# Design review: a minibinder against a bacterial BolA family regulator

The binder covered a surface of a bacterial BolA family transcriptional regulator formed by a helix, the strand beside it and the loop joining them. The starting design, a 93-residue minibinder, laid its second helix along this surface while its first helix reached toward the loop. All structures and binding effects here are computed estimates and would need experimental testing.

Target sequence: MYREPRGSVTRAGVNPEEMQKRIETAIPGASARVEGADRHFSAVVVAPAFEGRTRVEQHQMIYALFREEMASEEVHALALRTCTPAEREKETQNVAGHP

Starting binder: SKIKRLKKRVKKYKKKAKKLEKEAAKAGKKPDEDPEIANELINLALPIRYQTVDIPELQKSLSPEEIEKFKPPKAAKGVLKYLEFVEKLLKKQ

Each round was built on, and compared with, the current lead, which at first was the starting design.

## Round 1: Tyr50→Val

The binder's Tyr50, in its second helix, lay against target Tyr63, Ala64, Arg67 and Met70. Once Tyr50→Val was made, the predicted interaction was severely undermined. Valine kept only Met70, and salt bridges elsewhere disappeared. It was probably too short to cover the helical face that the aromatic ring had spanned.

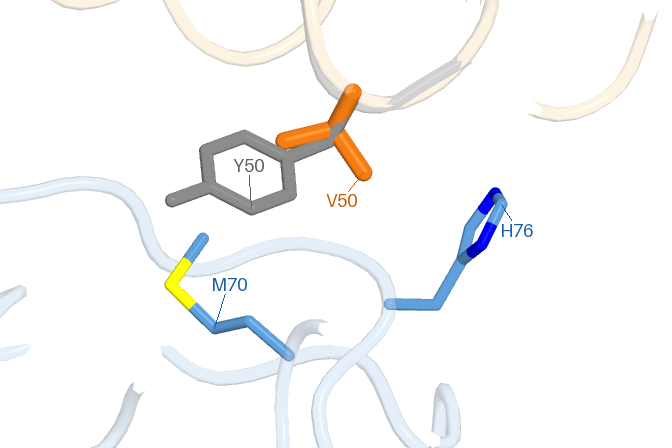
Tyr50→Val near target Met70 and His76, with the old binder laid onto the new pose, the old side chain gray, the new one orange and target residues blue. Each close-up shows one of several predicted models, with close polar atoms joined by dashes; the text counts only contacts that most of the models share.

## Round 2: Ile42→Leu and Asp54→Tyr

The binder's Ile42, in the second helix, touched target Arg55, Val56 and His59, while its loop residue Asp54 formed a salt bridge with target Arg67. The doubly substituted binder was predicted to bind far more loosely. Leucine kept the same neighbors, and tyrosine rested on target Arg67 and Ala71 without pairing charges. The first helix also lost its bridges to target Glu73. Lost charge pairing may explain the result, but neither substitution was tested alone.

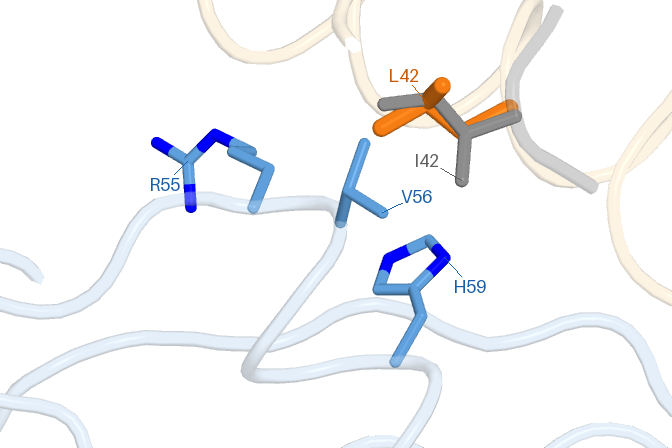
Ile42→Leu beside target Arg55, Val56 and His59.

## Round 3: Glu36→Lys and Pro72→Gln

The binder's Glu36, early in the second helix, paired with target Arg81, and its loop residue Pro72 grazed target Gln60. With both substitutions introduced, the computed verdict was impairment. Gln72 hydrogen-bonded to Gln60, but Lys36 found no steady partner, and the first helix's bridges to target Glu73 vanished. The effect could not be assigned to either change.

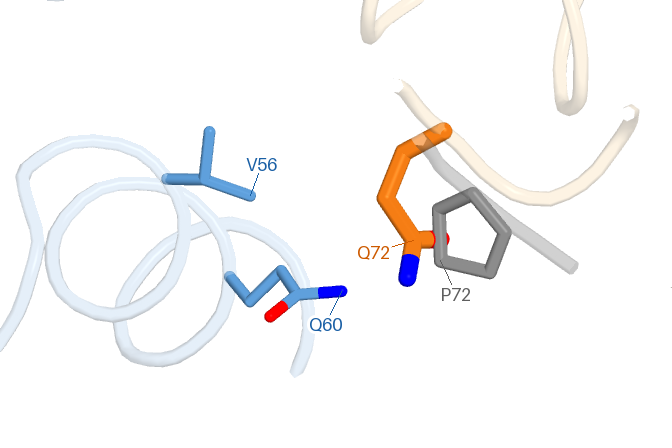
Pro72→Gln near target Val56 and Gln60.

## Round 4: Arg9→Gln

The binder's Arg9, in the first helix, formed a salt bridge with target Glu73 and a hydrogen bond with His76. In the Arg9→Gln variant, the modelled hold on the target was much weaker. Glutamine only brushed His76, suggesting that reaching this loop took arginine's length and positive charge.

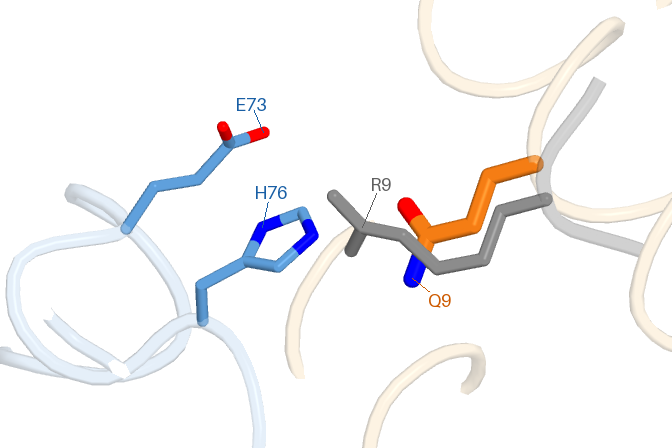
Arg9→Gln near target Glu73 and His76.

## Round 5: Asn43→Trp and Pro72→Ser

The binder's Asn43, midway along the second helix, touched target Ala79 and hydrogen-bonded to the backbone of Leu80. Binder Pro72 lay at the edge of target Gln60. After both substitutions, the complex was expected to form far less readily. No reliable pose emerged, so new contacts could not be read. Tryptophan may have crowded the strand, though serine could also have contributed.

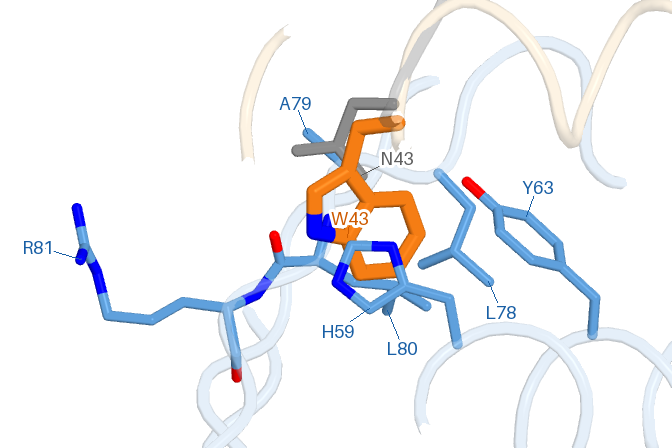
Asn43→Trp, with the variant laid onto the earlier design's pose, near target His59, Tyr63, Ala79 and Leu80.

## Round 6: Asn39→Tyr

The binder's Asn39, in the second helix, touched target Arg55 and hydrogen-bonded to His59 and the Leu80 backbone. The Asn39→Tyr variant's predicted affinity decreased sharply. Tyrosine lay against target Arg55 and Arg81 and bonded to the Thr82 backbone, giving up the original hydrogen bonds. A compact polar group probably fitted better between helix and strand.

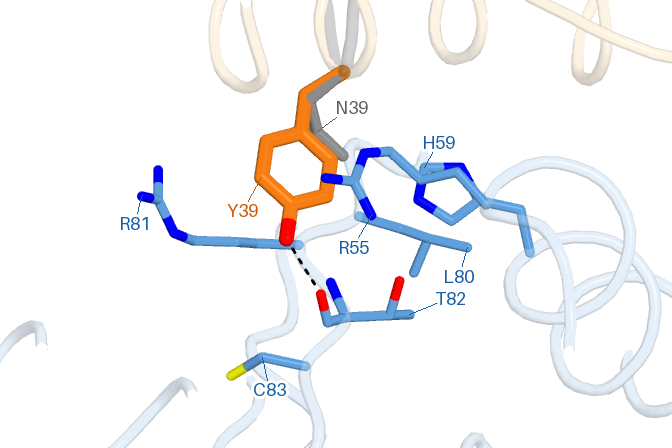
Asn39→Tyr among target Arg55, His59, Leu80, Arg81 and Thr82.

## Round 7: Pro35→Gly and Leu46→Trp

In the binder's second helix, Pro35 skimmed target Arg55, and Leu46 nestled against target His59, Gln60 and Tyr63. Once both were replaced, the modelled interaction was greatly weakened. Glycine remained peripheral, tryptophan lost His59, and binder Asp54 lost its bridge to target Arg67. The large ring may have displaced the helix, or glycine may have loosened it.

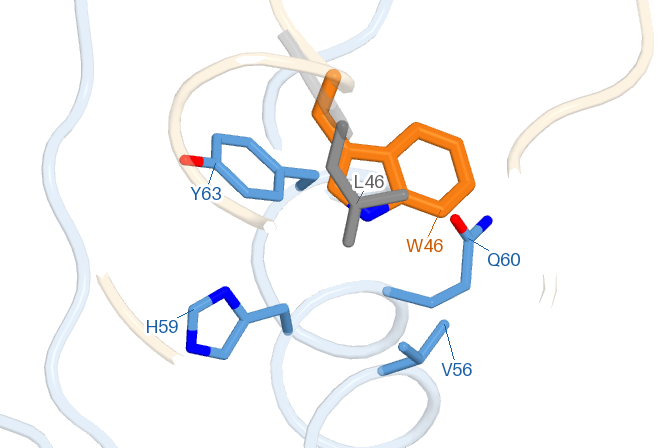
Leu46→Trp near target Val56, His59, Gln60 and Tyr63.

## Round 8: Pro47→Tyr

The binder's Pro47, within the second helix, rested on target Tyr63. With Pro47→Tyr, the binder was predicted to bind far more loosely. Tyrosine left Tyr63 for target Met70, Val75, His76 and Ala77, making backbone hydrogen bonds there, while binder Asn39 lost its bond to target Leu80. The added contacts did not explain the decline, although the ring may have been too bulky.

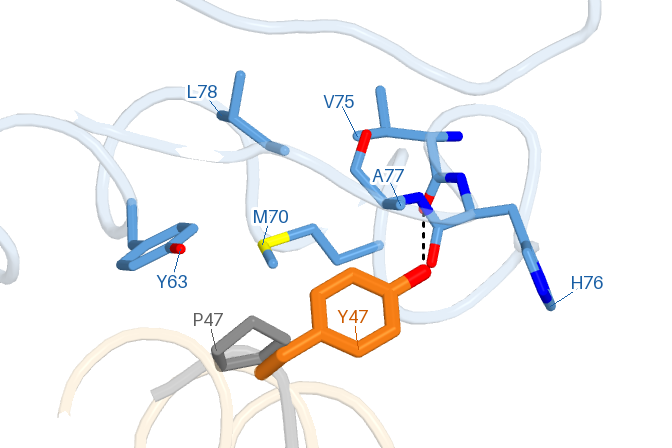
Pro47→Tyr near target Tyr63, Met70, Val75, His76 and Ala77.

## Round 9: Pro47→Ile

The same binder proline, resting on target Tyr63, was next replaced by isoleucine. The computed verdict for binding was improvement, and Pro47→Ile was carried into the current lead. Isoleucine kept Tyr63 and added Met70, while binder Asn43 gained hydrogen bonds to target His59 and Tyr63. A medium-sized hydrophobic side chain apparently filled a space that proline underfilled and tyrosine overran.

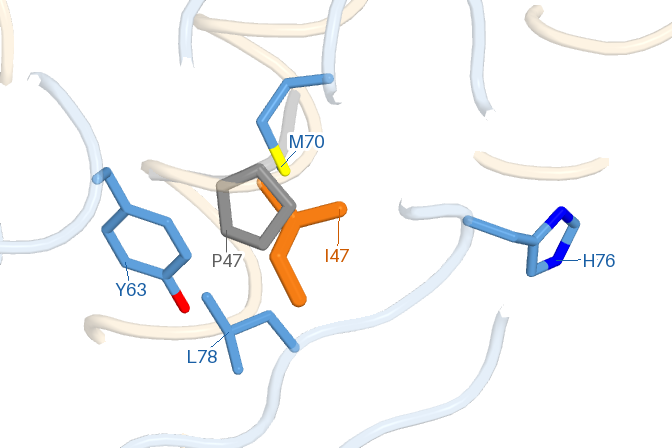
Pro47→Ile near target Tyr63, Met70, His76 and Leu78.

## Round 10: Arg5→Asn and Ile42→Asp

The binder's Arg5, in the first helix, paired with target Glu73, and its Ile42 covered target Arg55, Val56 and His59. In this variant, the predicted hold was much weaker than the current lead's. Asn5 had no lasting contact. Asp42 bridged to Arg55 and kept Val56 but lost His59. Placing a charge against valine may have been costly, though the removal of Arg5 confounded that reading.

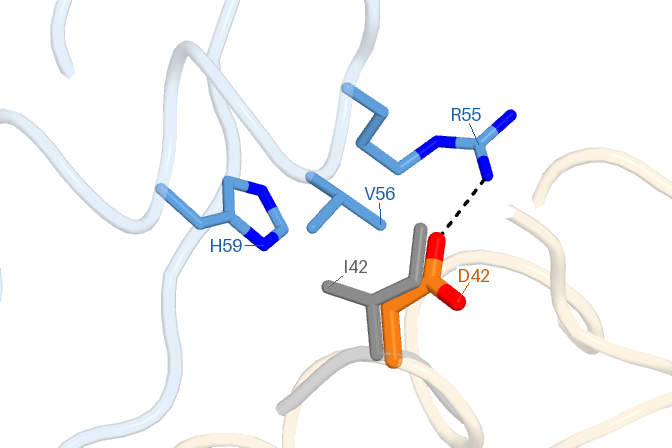
Ile42→Asp beside target Arg55, Val56 and His59.

## Round 11: Gln51→Leu

The binder's Gln51, late in the second helix, touched target Met70 and hydrogen-bonded to the His76 backbone. With Gln51→Leu, the complex was expected to form far less readily. The variant could not be placed on the target with confidence. Leucine's side chain cannot hydrogen-bond, so this site probably needed a donor for the loop backbone.

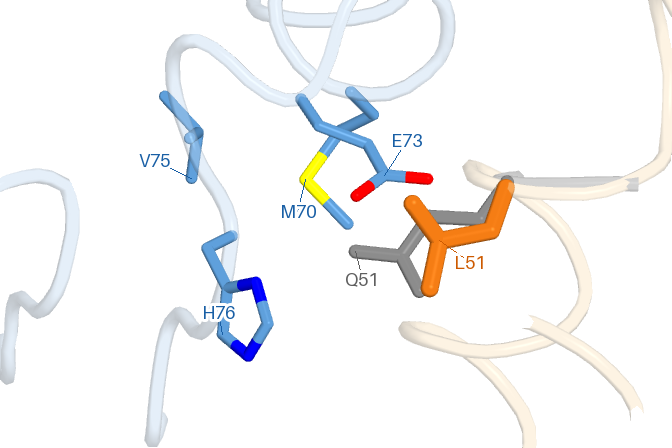
Gln51→Leu, with the variant laid onto the earlier design's pose, near target Met70, Glu73, Val75 and His76.

## Round 12: Asn39→Asp and Gln51→Lys

In the current lead, binder Asn39 hydrogen-bonded to target Arg55 and His59, and binder Gln51 met target Met70 and the His76 backbone. The variant's predicted affinity increased, and both substitutions were carried forward.

Asp39 kept the His59 bond and formed salt bridges with target Arg55 and Arg81. Lys51 bonded to the backbones of target Met70, Val75 and His76 and paired with Glu73, which binder Arg5 released. Each new charge plausibly complemented its surroundings while preserving hydrogen bonding, but neither could be credited alone.

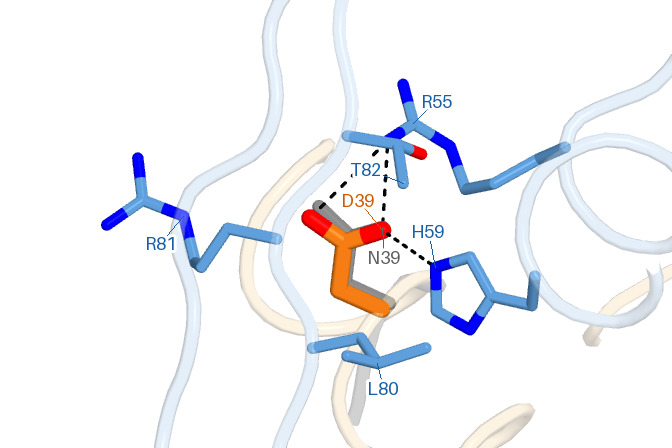
Asn39→Asp among target Arg55, His59, Leu80, Arg81 and Thr82.

## Round 13: Val53→Ile

The binder's Val53, in the loop after the second helix, made only glancing contact with target Arg67. Once Val53→Ile was made, the modelled interaction stayed about the same, and the current lead stood. Isoleucine was equally marginal, so its extra carbon probably found nothing to fill.

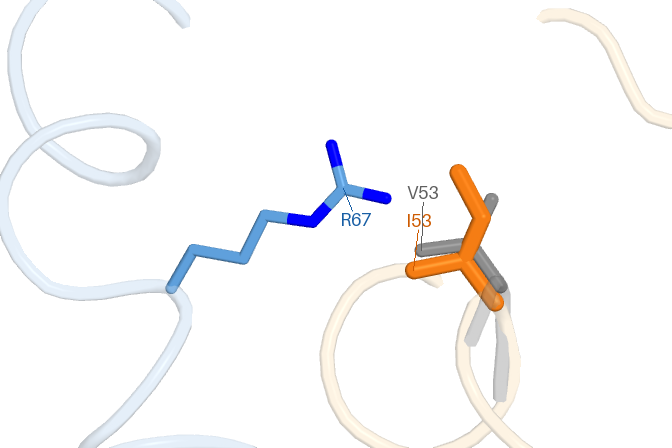
Val53→Ile near target Arg67.

## Round 14: Glu36→Asp

By now, the binder's Glu36 only grazed target Arg81. With Glu36→Asp, the binder was predicted to bind about as tightly as the current lead, which was retained. Aspartate formed a salt bridge with Arg81, perhaps adding little because binder Asp39 already engaged that arginine.

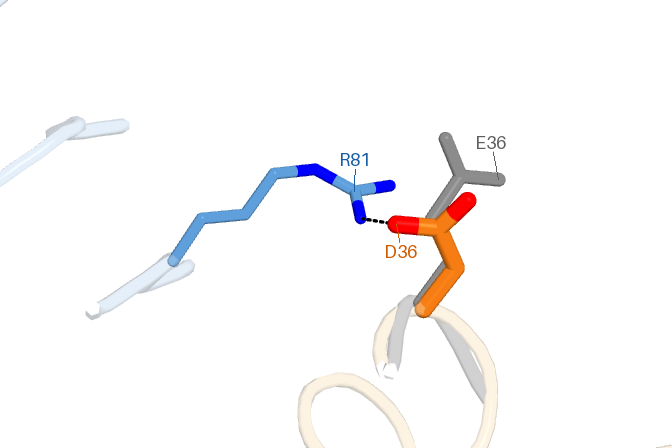
Glu36→Asp near target Arg81.

## Round 15: Glu36→Lys

The same binder glutamate, at the fringe of target Arg81, had its charge reversed. The computed verdict was essentially no change, and the substitution was not kept. Lysine made no stable target contact, suggesting that position 36 mattered little here. That pointed toward Pro72→Gln in round 3, although the design then lacked Asp39 and may have relied more on Glu36.

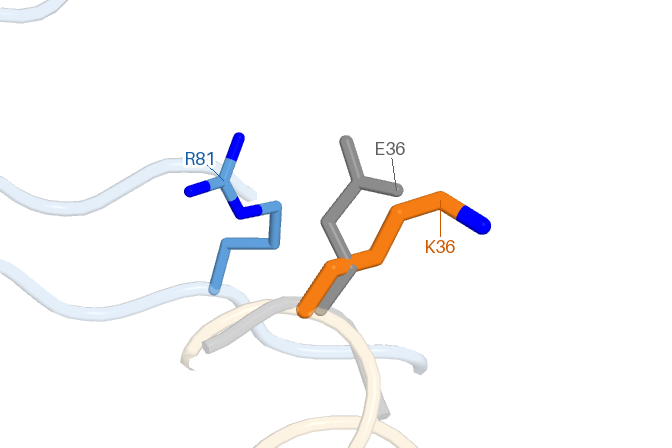
Glu36→Lys near target Arg81.

## Round 16: Arg9→Gln and Glu36→Asp

The binder's Arg9 paired with target Glu73 and bonded to both the side chain and backbone of His76, while binder Glu36 skirted target Arg81. In this variant, the predicted hold was weaker. Asp36 bridged to Arg81, but Gln9 scarcely reached His76, and binder Lys51 lost contacts with target Met70 and Val75. Because Glu36→Asp alone had been neutral, losing arginine was the likely cause, consistent with round 4.

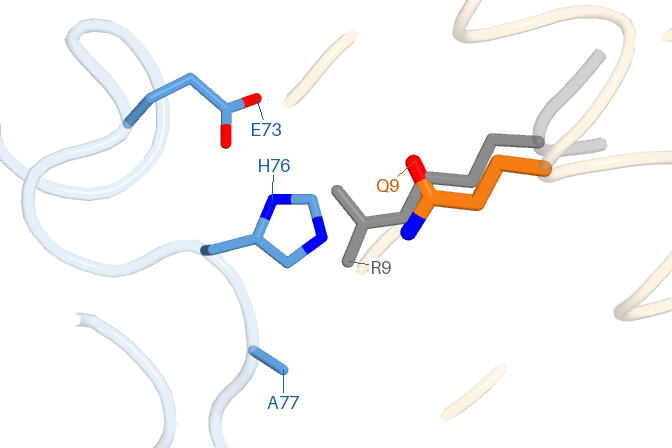
Arg9→Gln near target Glu73, His76 and Ala77.

## Round 17: Pro35→Asp and Asn43→Asp

The binder's Pro35 lightly touched target Arg55. Its Asn43 lay against target Ala79 and Leu80 and hydrogen-bonded to His59, Tyr63 and the Leu80 backbone. After both substitutions, the complex was expected to form about as readily, leaving the current lead in place. Asp43 preserved those bonds, probably because it matches asparagine's shape. Asp35 added a bridge to Arg55, with no net benefit evident for the pair.

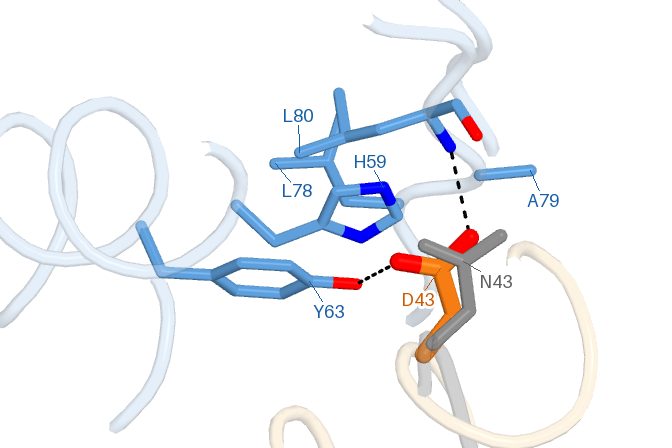
Asn43→Asp near target His59, Tyr63, Leu78, Ala79 and Leu80.

## What this target wants from a binder

The best design came from round 12 and carried Asn39→Asp, Pro47→Ile and Gln51→Lys. Its interface was modelled with confidence, and its predicted binding was far better than the starting design's.

Final binder: SKIKRLKKRVKKYKKKAKKLEKEAAKAGKKPDEDPEIADELINLALIIRYKTVDIPELQKSLSPEEIEKFKPPKAAKGVLKYLEFVEKLLKKQ

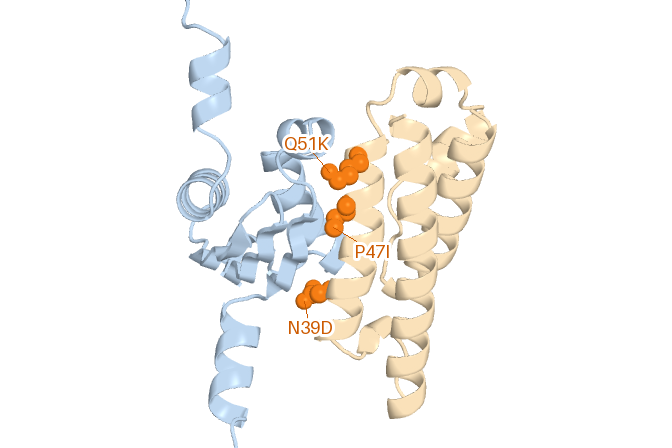
The whole final complex, with the target pale blue, the binder pale orange and side chains that differ from the start as orange spheres.

The predictions favored a hydrophobic center against the target helix from Val56 to Met70. Binder Ile42, Leu46, Ile47 and Tyr50 supplied it, with a medium aliphatic side chain preferred at 47 and a broad ring at 50. The evidence for 42 and 46 came only from paired substitutions.

Around that center, they favored matched polar groups. Binder Asp39 sat between target Arg55 and Arg81, and a compact asparagine or aspartate at 43 linked target His59, Tyr63 and the strand backbone. The target's Glu73–His76 loop suited long, positive hydrogen-bond donors, namely binder Arg9 and Lys51. Binder Asp54 paired with target Arg67, though its contribution was never isolated.

The predictions disfavored aromatic bulk at binder positions 39 and 47, and possibly at 43 and 46, as well as valine at 50, leucine at 51 and glutamine at 9. Additional salt bridges from peripheral positions 35 and 36 brought no clear predicted gain.